# Mutating a nanobody against a putative HTH transcription regulator

The target is a putative transcription regulator with an HTH domain, from Oscillatoriophycideae.

Target sequence: MMSGLKTPSNYYLELVTSFPPRPITNEEELIANQNRINFILDKGLLNEDEKDYLRVFGMLVYEYEEKHKPMPKLEGVDLLKAVMEE

Starting nanobody, numbered sequentially along the chain: QVQLQESGGGLVQAGGSLRLSCAASEHTGPIRAVGWFRQAPGKEREFVAAINRRGGSTYYADSVKGRFTISRDNAKRTQYLQMSSLKPEDTAVYYCAAILFVKNIRREELYLYWGQGTQVTVSS

Predicted structure:
Amino acid sequence: MMSGLKTPSNYYLELVTSFPPRPITNEEELIANQNRINFILDKGLLNEDEKDYLRVFGMLVYEYEEKHKPMPKLEGVDLLKAVMEE
Amino acid sequence: QVQLQESGGGLVQAGGSLRLSCAASEHTGPIRAVGWFRQAPGKEREFVAAINRRGGSTYYADSVKGRFTISRDNAKRTQYLQMSSLKPEDTAVYYCAAILFVKNIRREELYLYWGQGTQVTVSS
Repeated sequence: MMSGLKTPSNYYLELVTSFPPRPITNEEELIANQNRINFILDKGLLNEDEKDYLRVFGMLVYEYEEKHKPMPKLEGVDLLKAVMEE
Repeated sequence: QVQLQESGGGLVQAGGSLRLSCAASEHTGPIRAVGWFRQAPGKEREFVAAINRRGGSTYYADSVKGRFTISRDNAKRTQYLQMSSLKPEDTAVYYCAAILFVKNIRREELYLYWGQGTQVTVSS
């Protein structure tokens, strides 16, 4: 069987065209991307095109946050918080 | 792509304990939280517990509060569900799932990655 690219659906192309995913380079861009993400999430039940679209944004937001907002070291604190928040 | 693998399920007597594990792959890290859902035969899948990767906040369904504890091992990209005081009504397939954007951590439709499930059976 030939391994090949699957043609994107028209709906997926509309998602991309309406708001193209691009690398996030500053806080203003992060906020714009978060607003787009929330718009999609607010639709409720998501189809696979919407999920794939969100997966791309997941990578972009993660990349930006790892560079500019590194996760603090929370080993002991995370465990204490989990136990304390009953 | 994120791969989730559950382990630790099995058969246990009522009142007993089990610990479930959920391991995530090494290659992707966009996950904001990991959660557990469960589905008993003939019932809808329901939220059990979740833990946010940033800050470590935890969330529980009312039916399991005080009996189940979710935790994580930051070094291993693994999270655990410690289940204690198990009851026959806890019998279900337990699914590990991951969410990329925490808008409502209890809504299963917002979880984009799912494990295959592990059976937990609690006998009388």

All structures and binding effects here are computed, not measured.

## G29I/P30W/K103V

In the binder's CDR1, G29 grazes target Y62, and P30 rests on target G58, M59 and Y62. In CDR3, K103 lies against target L41 and forms a salt bridge with D42. Is this variant's predicted binding stronger or weaker?

Result: Much weaker.

No reliable pose emerges. Valine cannot keep the salt bridge, and the bulkier CDR1 may not fit. The starting design remains the parent, meaning the best design so far.

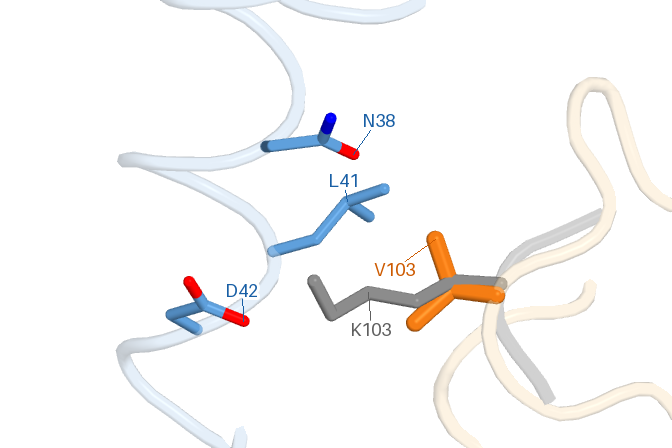
K103V laid onto the parent's pose near target N38, L41 and D42, with the old side chain gray, the new one orange and target residues blue. Here and below, any dashes link polar atoms that lie close in one sampled model; the description keeps to bonds found in a majority of the models.

## P30S/R32Y

This variant replaces P30 and its CDR1 neighbor R32, which pairs with target E65. Would it lose grip in the model?

Result: Yes, its predicted grip loosens sharply.

The model cannot place it confidently. Giving up both proline's packing and a positive charge is a plausible cause.

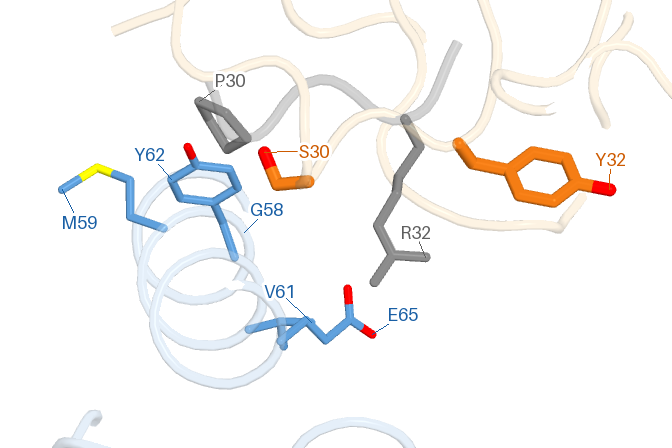
P30S/R32Y beside target G58, M59, Y62 and E65.

## P30R/S57T/F101W

Alongside P30, this changes S57, a CDR2 residue with no steady contact, and F101 in CDR3, which nestles among target I37, L54, F57 and G58. Is it a predicted gain-of-binding variant?

Result: No, it loses heavily.

There is no dependable pose. Larger side chains may crowd either helical patch.

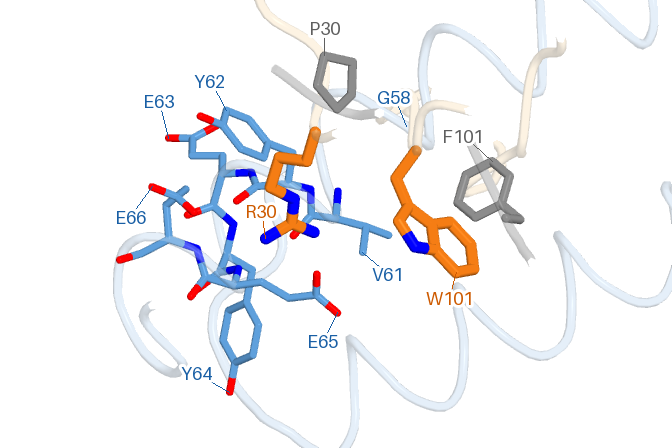
F101W/P30R laid onto the parent's pose, with target G58, Y62 and E65.

## T28P/V102L/K103R

Binder T28 (CDR1) and V102 (CDR3) make no lasting contact, while K103 meets target L41 and D42. If I'm deciding whether to order this variant, should I expect better or worse binding?

Result: Better; predicted binding improves, and this becomes the parent.

R103 keeps both contacts and adds target N38, while F101 picks up target L41. Arginine's broad, charged tip may suit this spot, though P28 and L102 could help by shaping their loops.

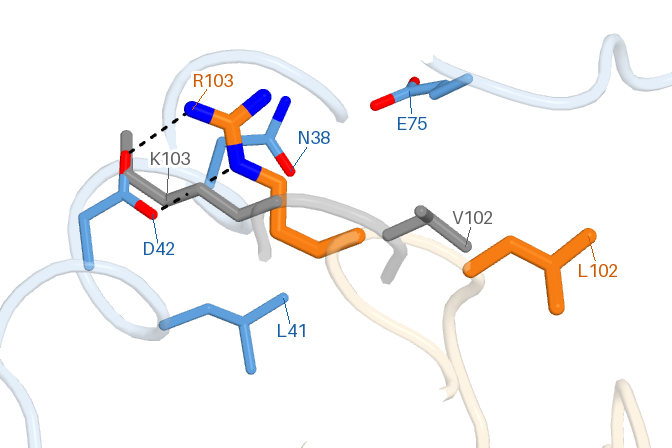
K103R/V102L near target N38, L41 and D42.

## R103K/I105P

R103, touching target N38, L41 and D42, returns to lysine, and CDR3's I105, which has no steady partner, becomes proline. Which tag fits the prediction: better, worse or tie?

Result: Worse.

K103 keeps L41 and D42 but misses N38, and the pose shifts. The lost contact may matter, or proline may distort the loop.

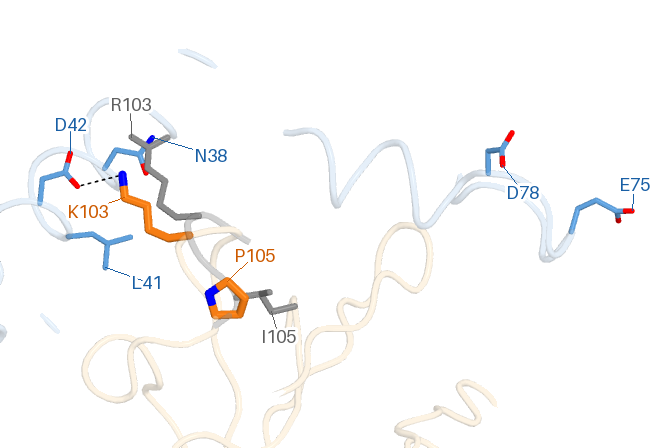
R103K/I105P near target N38, L41 and D42.

## R32K/I105L

Binder R32 bridges to target E65, while I105 holds nothing steadily. Does this pair strengthen predicted binding?

Result: Yes, and it becomes the parent.

K32 preserves the bridge in a shifted pose. R103 now hydrogen-bonds to target N38 instead of simply leaning on it, and binder L112 gains target L54, although binder R54 loses a salt bridge with target E66. The benefit may come from this reseating.

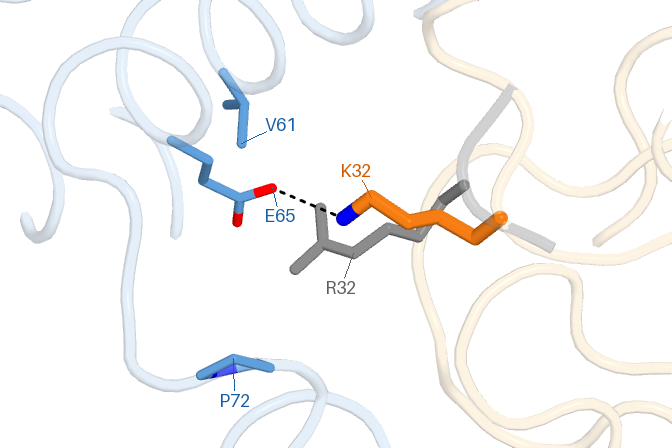
R32K with target V61, E65 and P72.

## K32S/T58L/F101L

K32 pairs with target E65, and binder T58 in CDR2 has no regular contact. F101 sits among target I37, L41, L54, F57 and G58. Will modelled binding be stronger or weaker?

Result: Far weaker.

No convincing pose forms. Serine gives up the charge, and leucine probably fills the hydrophobic patch less fully.

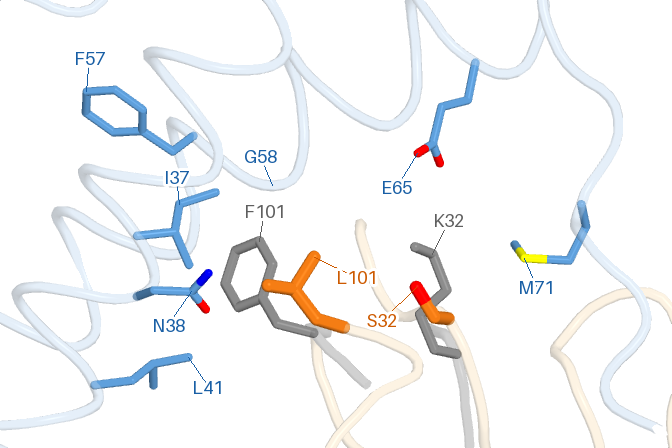
F101L/K32S with target I37, L41, F57 and E65.

## F101M/R103E

These mutations replace the ring on that patch and the arginine that engages target N38, L41 and D42. Is the variant expected to lose grip?

Result: Yes, its predicted grip loosens greatly.

Its placement is unreliable. Glutamate would likely repel target D42, and flexible methionine may substitute poorly for a flat ring.

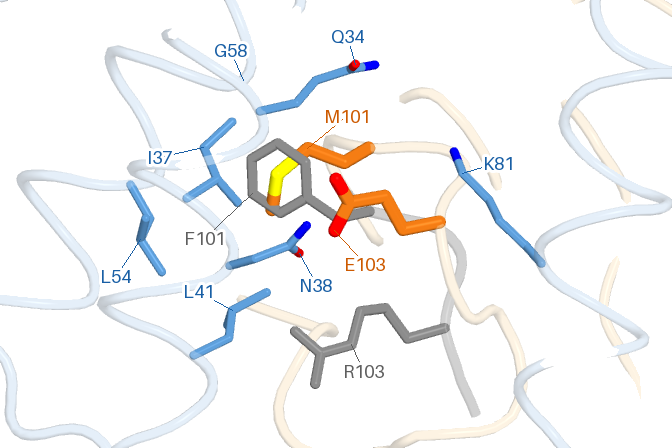
F101M/R103E near target I37, N38, L41 and L54.

## F101L/N104S

Here F101, on the hydrophobic patch, changes together with CDR3's N104, which has no stable contact. Does the model count this as a gain of binding?

Result: No, it predicts a large loss.

No trustworthy pose appears, even with K32 and R103 intact. That points toward the missing ring, though N104S may contribute.

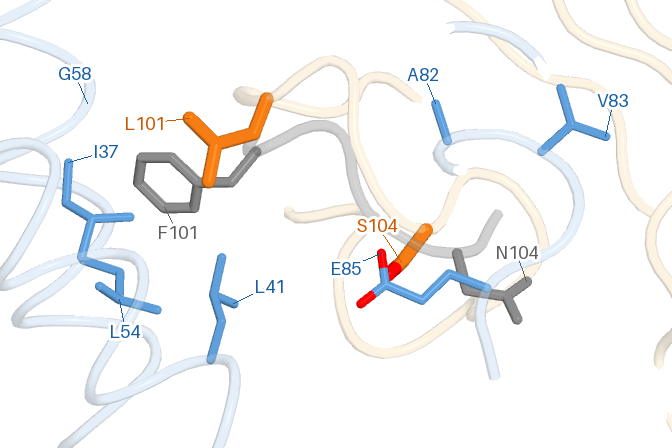
F101L/N104S with target I37, L41, L54 and E85.

## G29A/Y59F/F101Q

Binder G29 brushes target Y62, binder Y59 in CDR2 lacks a steady partner, and F101 covers its patch. Before ordering, should I expect better or worse binding than the parent's?

Result: Worse; predicted binding drops steeply.

A29 still only brushes Y62. Q101 keeps target L41 and hydrogen-bonds to D42 but abandons the rest of the patch. In the shifted pose, R103 loses target N38 and L41, while binder R53 finds target Y62 and E65. The new contacts apparently cannot replace the hydrophobic packing.

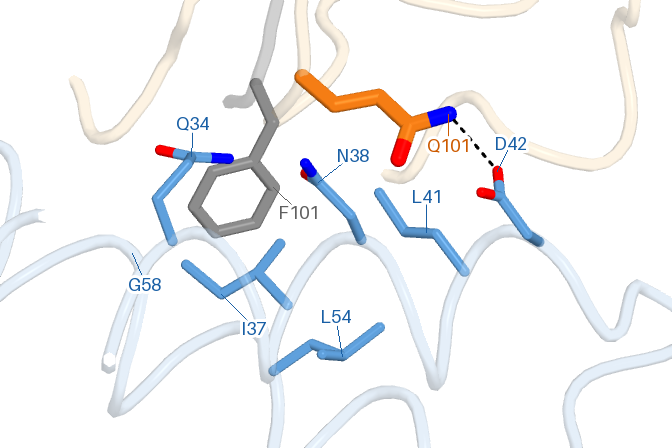
F101Q with target I37, L41, D42 and L54.

## R54K/G55D/R103K

Binder R54 and G55, in CDR2, have no steady contacts in this parent. R103 holds target N38, L41 and D42. Is the computed verdict better, worse or tie?

Result: Tie, so the parent stays.

The pose shifts, and K103 keeps L41 and D42 without the N38 hydrogen bond. Either that bond is dispensable or the CDR2 mutations compensate.

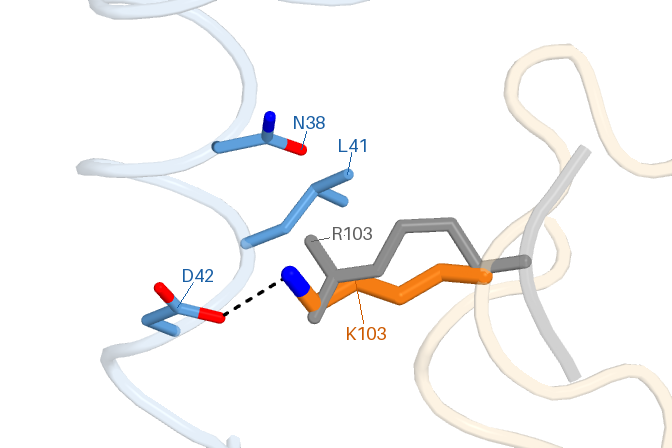
R103K beside target N38, L41 and D42.

## G55D/I99M

Neither binder G55 nor I99, in CDR3, touches the target consistently. Do these mutations strengthen modelled binding?

Result: Yes, and both are carried forward.

Neither new side chain makes a steady contact. The pose shifts, with P30 leaving target G58 and binder L100 leaving target R55. The contacts do not explain this gain.

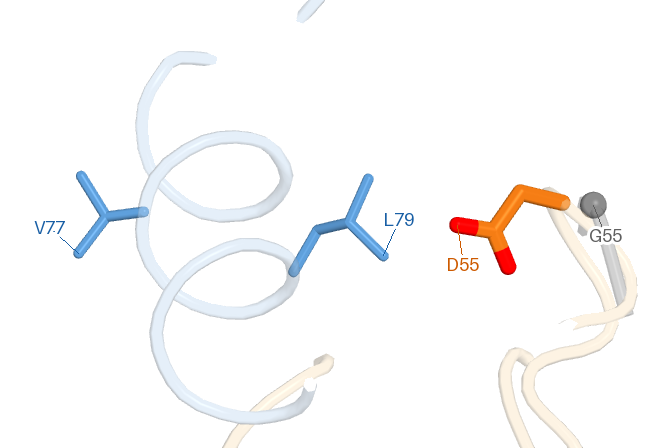
G55D with target V77 and L79.

## P30S/K32R

P30 now rests on target M59 and Y62, and K32 pairs with target E65. Is predicted binding stronger or weaker?

Result: Weaker.

R32 keeps the bridge, but S30 retains only Y62. Binder H27 moves onto both M59 and Y62 as the pose shifts. Serine probably covers this surface less well than proline, though K32R may share the cost.

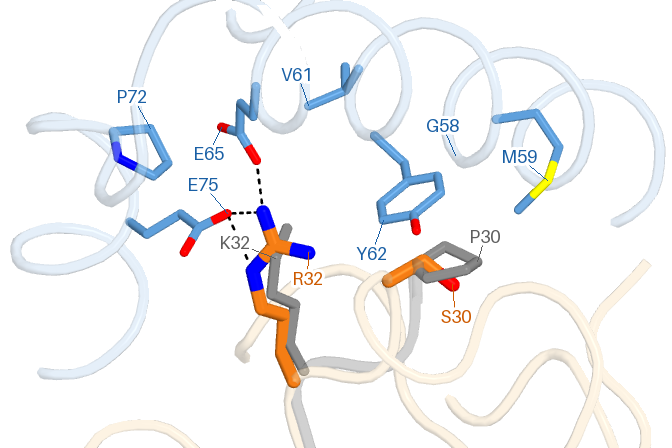
K32R/P30S with target M59, Y62 and E65.

## P30D/R54E

Two acids replace P30, on target M59 and Y62, and binder R54, which in this parent leans on target M71. Would the computed grip loosen?

Result: Yes, it loosens.

D30 keeps only Y62 and sits near target E65, where like charges probably repel. E54 loses M71, and F101 slips off target F57 in the altered pose.

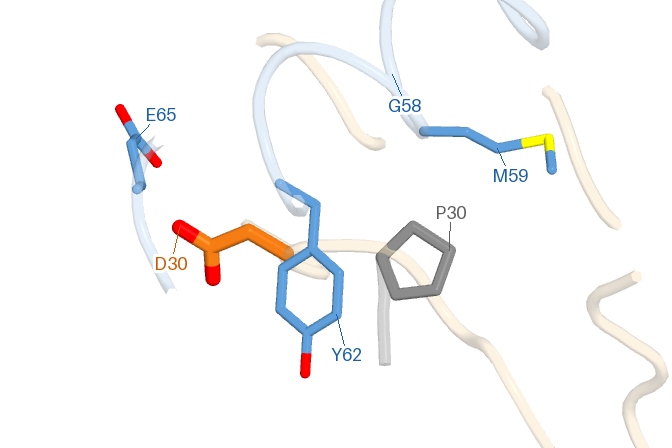
P30D near target M59, Y62 and E65.

## Y59M/F101W

Binder Y59 now touches target E86, and F101 occupies its usual patch. Should this be considered a predicted gain of binding?

Result: No, it loses binding in the model.

The new methionine leaves E86, while W101 keeps all five of phenylalanine's partners. The pose shifts, however: P30 loses target M59 and K32 loses target E65, despite new contacts from binder H27 and L110. The larger ring may pry CDR1 out of position.

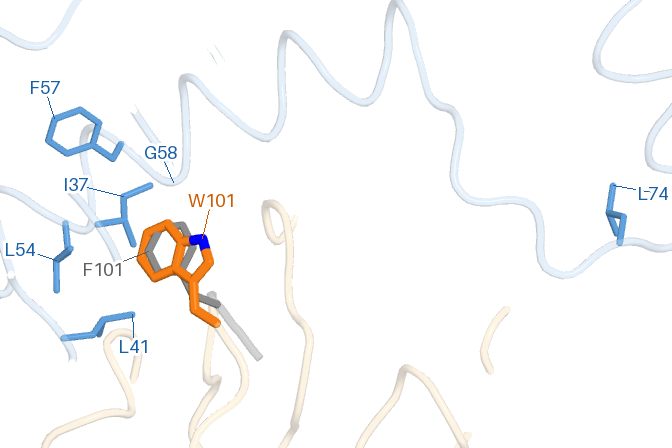
F101W among target I37, L41, L54, F57 and G58.

## F101W/L112I/Y113H

Two more CDR3 residues change with F101. L112 lies against target K51, L54 and R55, with a backbone hydrogen bond to R55, and Y113 also rests on R55. Weighing an order, should I expect better or worse binding?

Result: Worse; predicted binding falls sharply.

All three replacements keep their partners, yet the pose moves and CDR1 again loses target M59 and E65. The repetition implicates tryptophan, and the other mutations may deepen the loss.

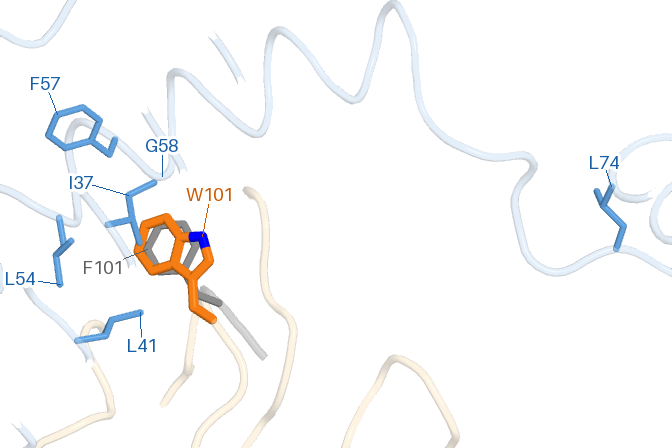
F101W with target I37, L41, L54, F57 and G58.

## R54Y/L112I

Binder R54 contacts target M71, and L112 contacts target K51, L54 and R55. How does the prediction tag this variant: better, worse or tie?

Result: Worse.

Y54 moves to target P72, and I112 loses target L54. In the shifted pose, binder E109 leaves target L45, though P30 and L100 regain target G58 and R55, respectively. Isoleucine's branching may fit less well here, but it kept L54 in the previous variant, so the cause is uncertain.

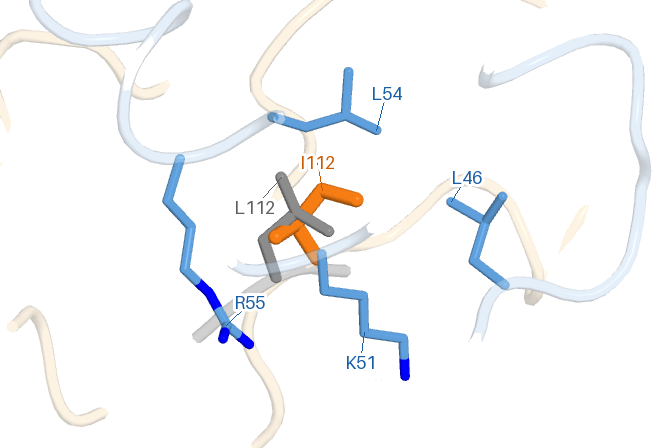
L112I near target L46, K51, L54 and R55.

## What this target wants from a binder

The best design is T28P/R32K/G55D/I99M/V102L/K103R/I105L. It is predicted to bind far better than the start, with a moderately confident interface.

Final sequence: QVQLQESGGGLVQAGGSLRLSCAASEHPGPIKAVGWFRQAPGKEREFVAAINRRDGSTYYADSVKGRFTISRDNAKRTQYLQMSSLKPEDTAVYYCAAMLFLRNLRREELYLYWGQGTQVTVSS

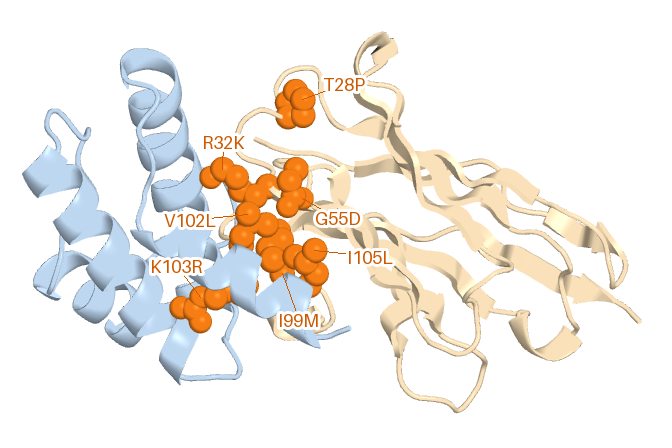
The final complex, with the target pale blue, the binder pale orange and side chains that differ from the start as orange spheres.

Mutations always came in groups, so individual preferences are inferences. The predictions favor phenylalanine at binder position 101, against target I37, L41, L54, F57 and G58, and proline at 30, against target M59 and Y62. Every variant replacing either fares worse.

They also favor two positive charges: lysine at 32 for target E65, and arginine at 103 for target N38, L41 and D42, although lysine at 103 can tie. In the final model, R103 also pairs with target D78, close to the like charge of K81.

Around this core, the favored design keeps L112 and Y113 on the target's R55 helix, with E109 on target L45. Binder R54 touches target M71, N104 hydrogen-bonds to target E85, and Y59 meets target E86. Changes without direct contacts, such as I105L and I99M, accompany the gains and may help indirectly.

The predictions argue against smaller, polar or bulkier residues at 101, against acids at 30 or 103, and against removing the positive charge at 32 or 103.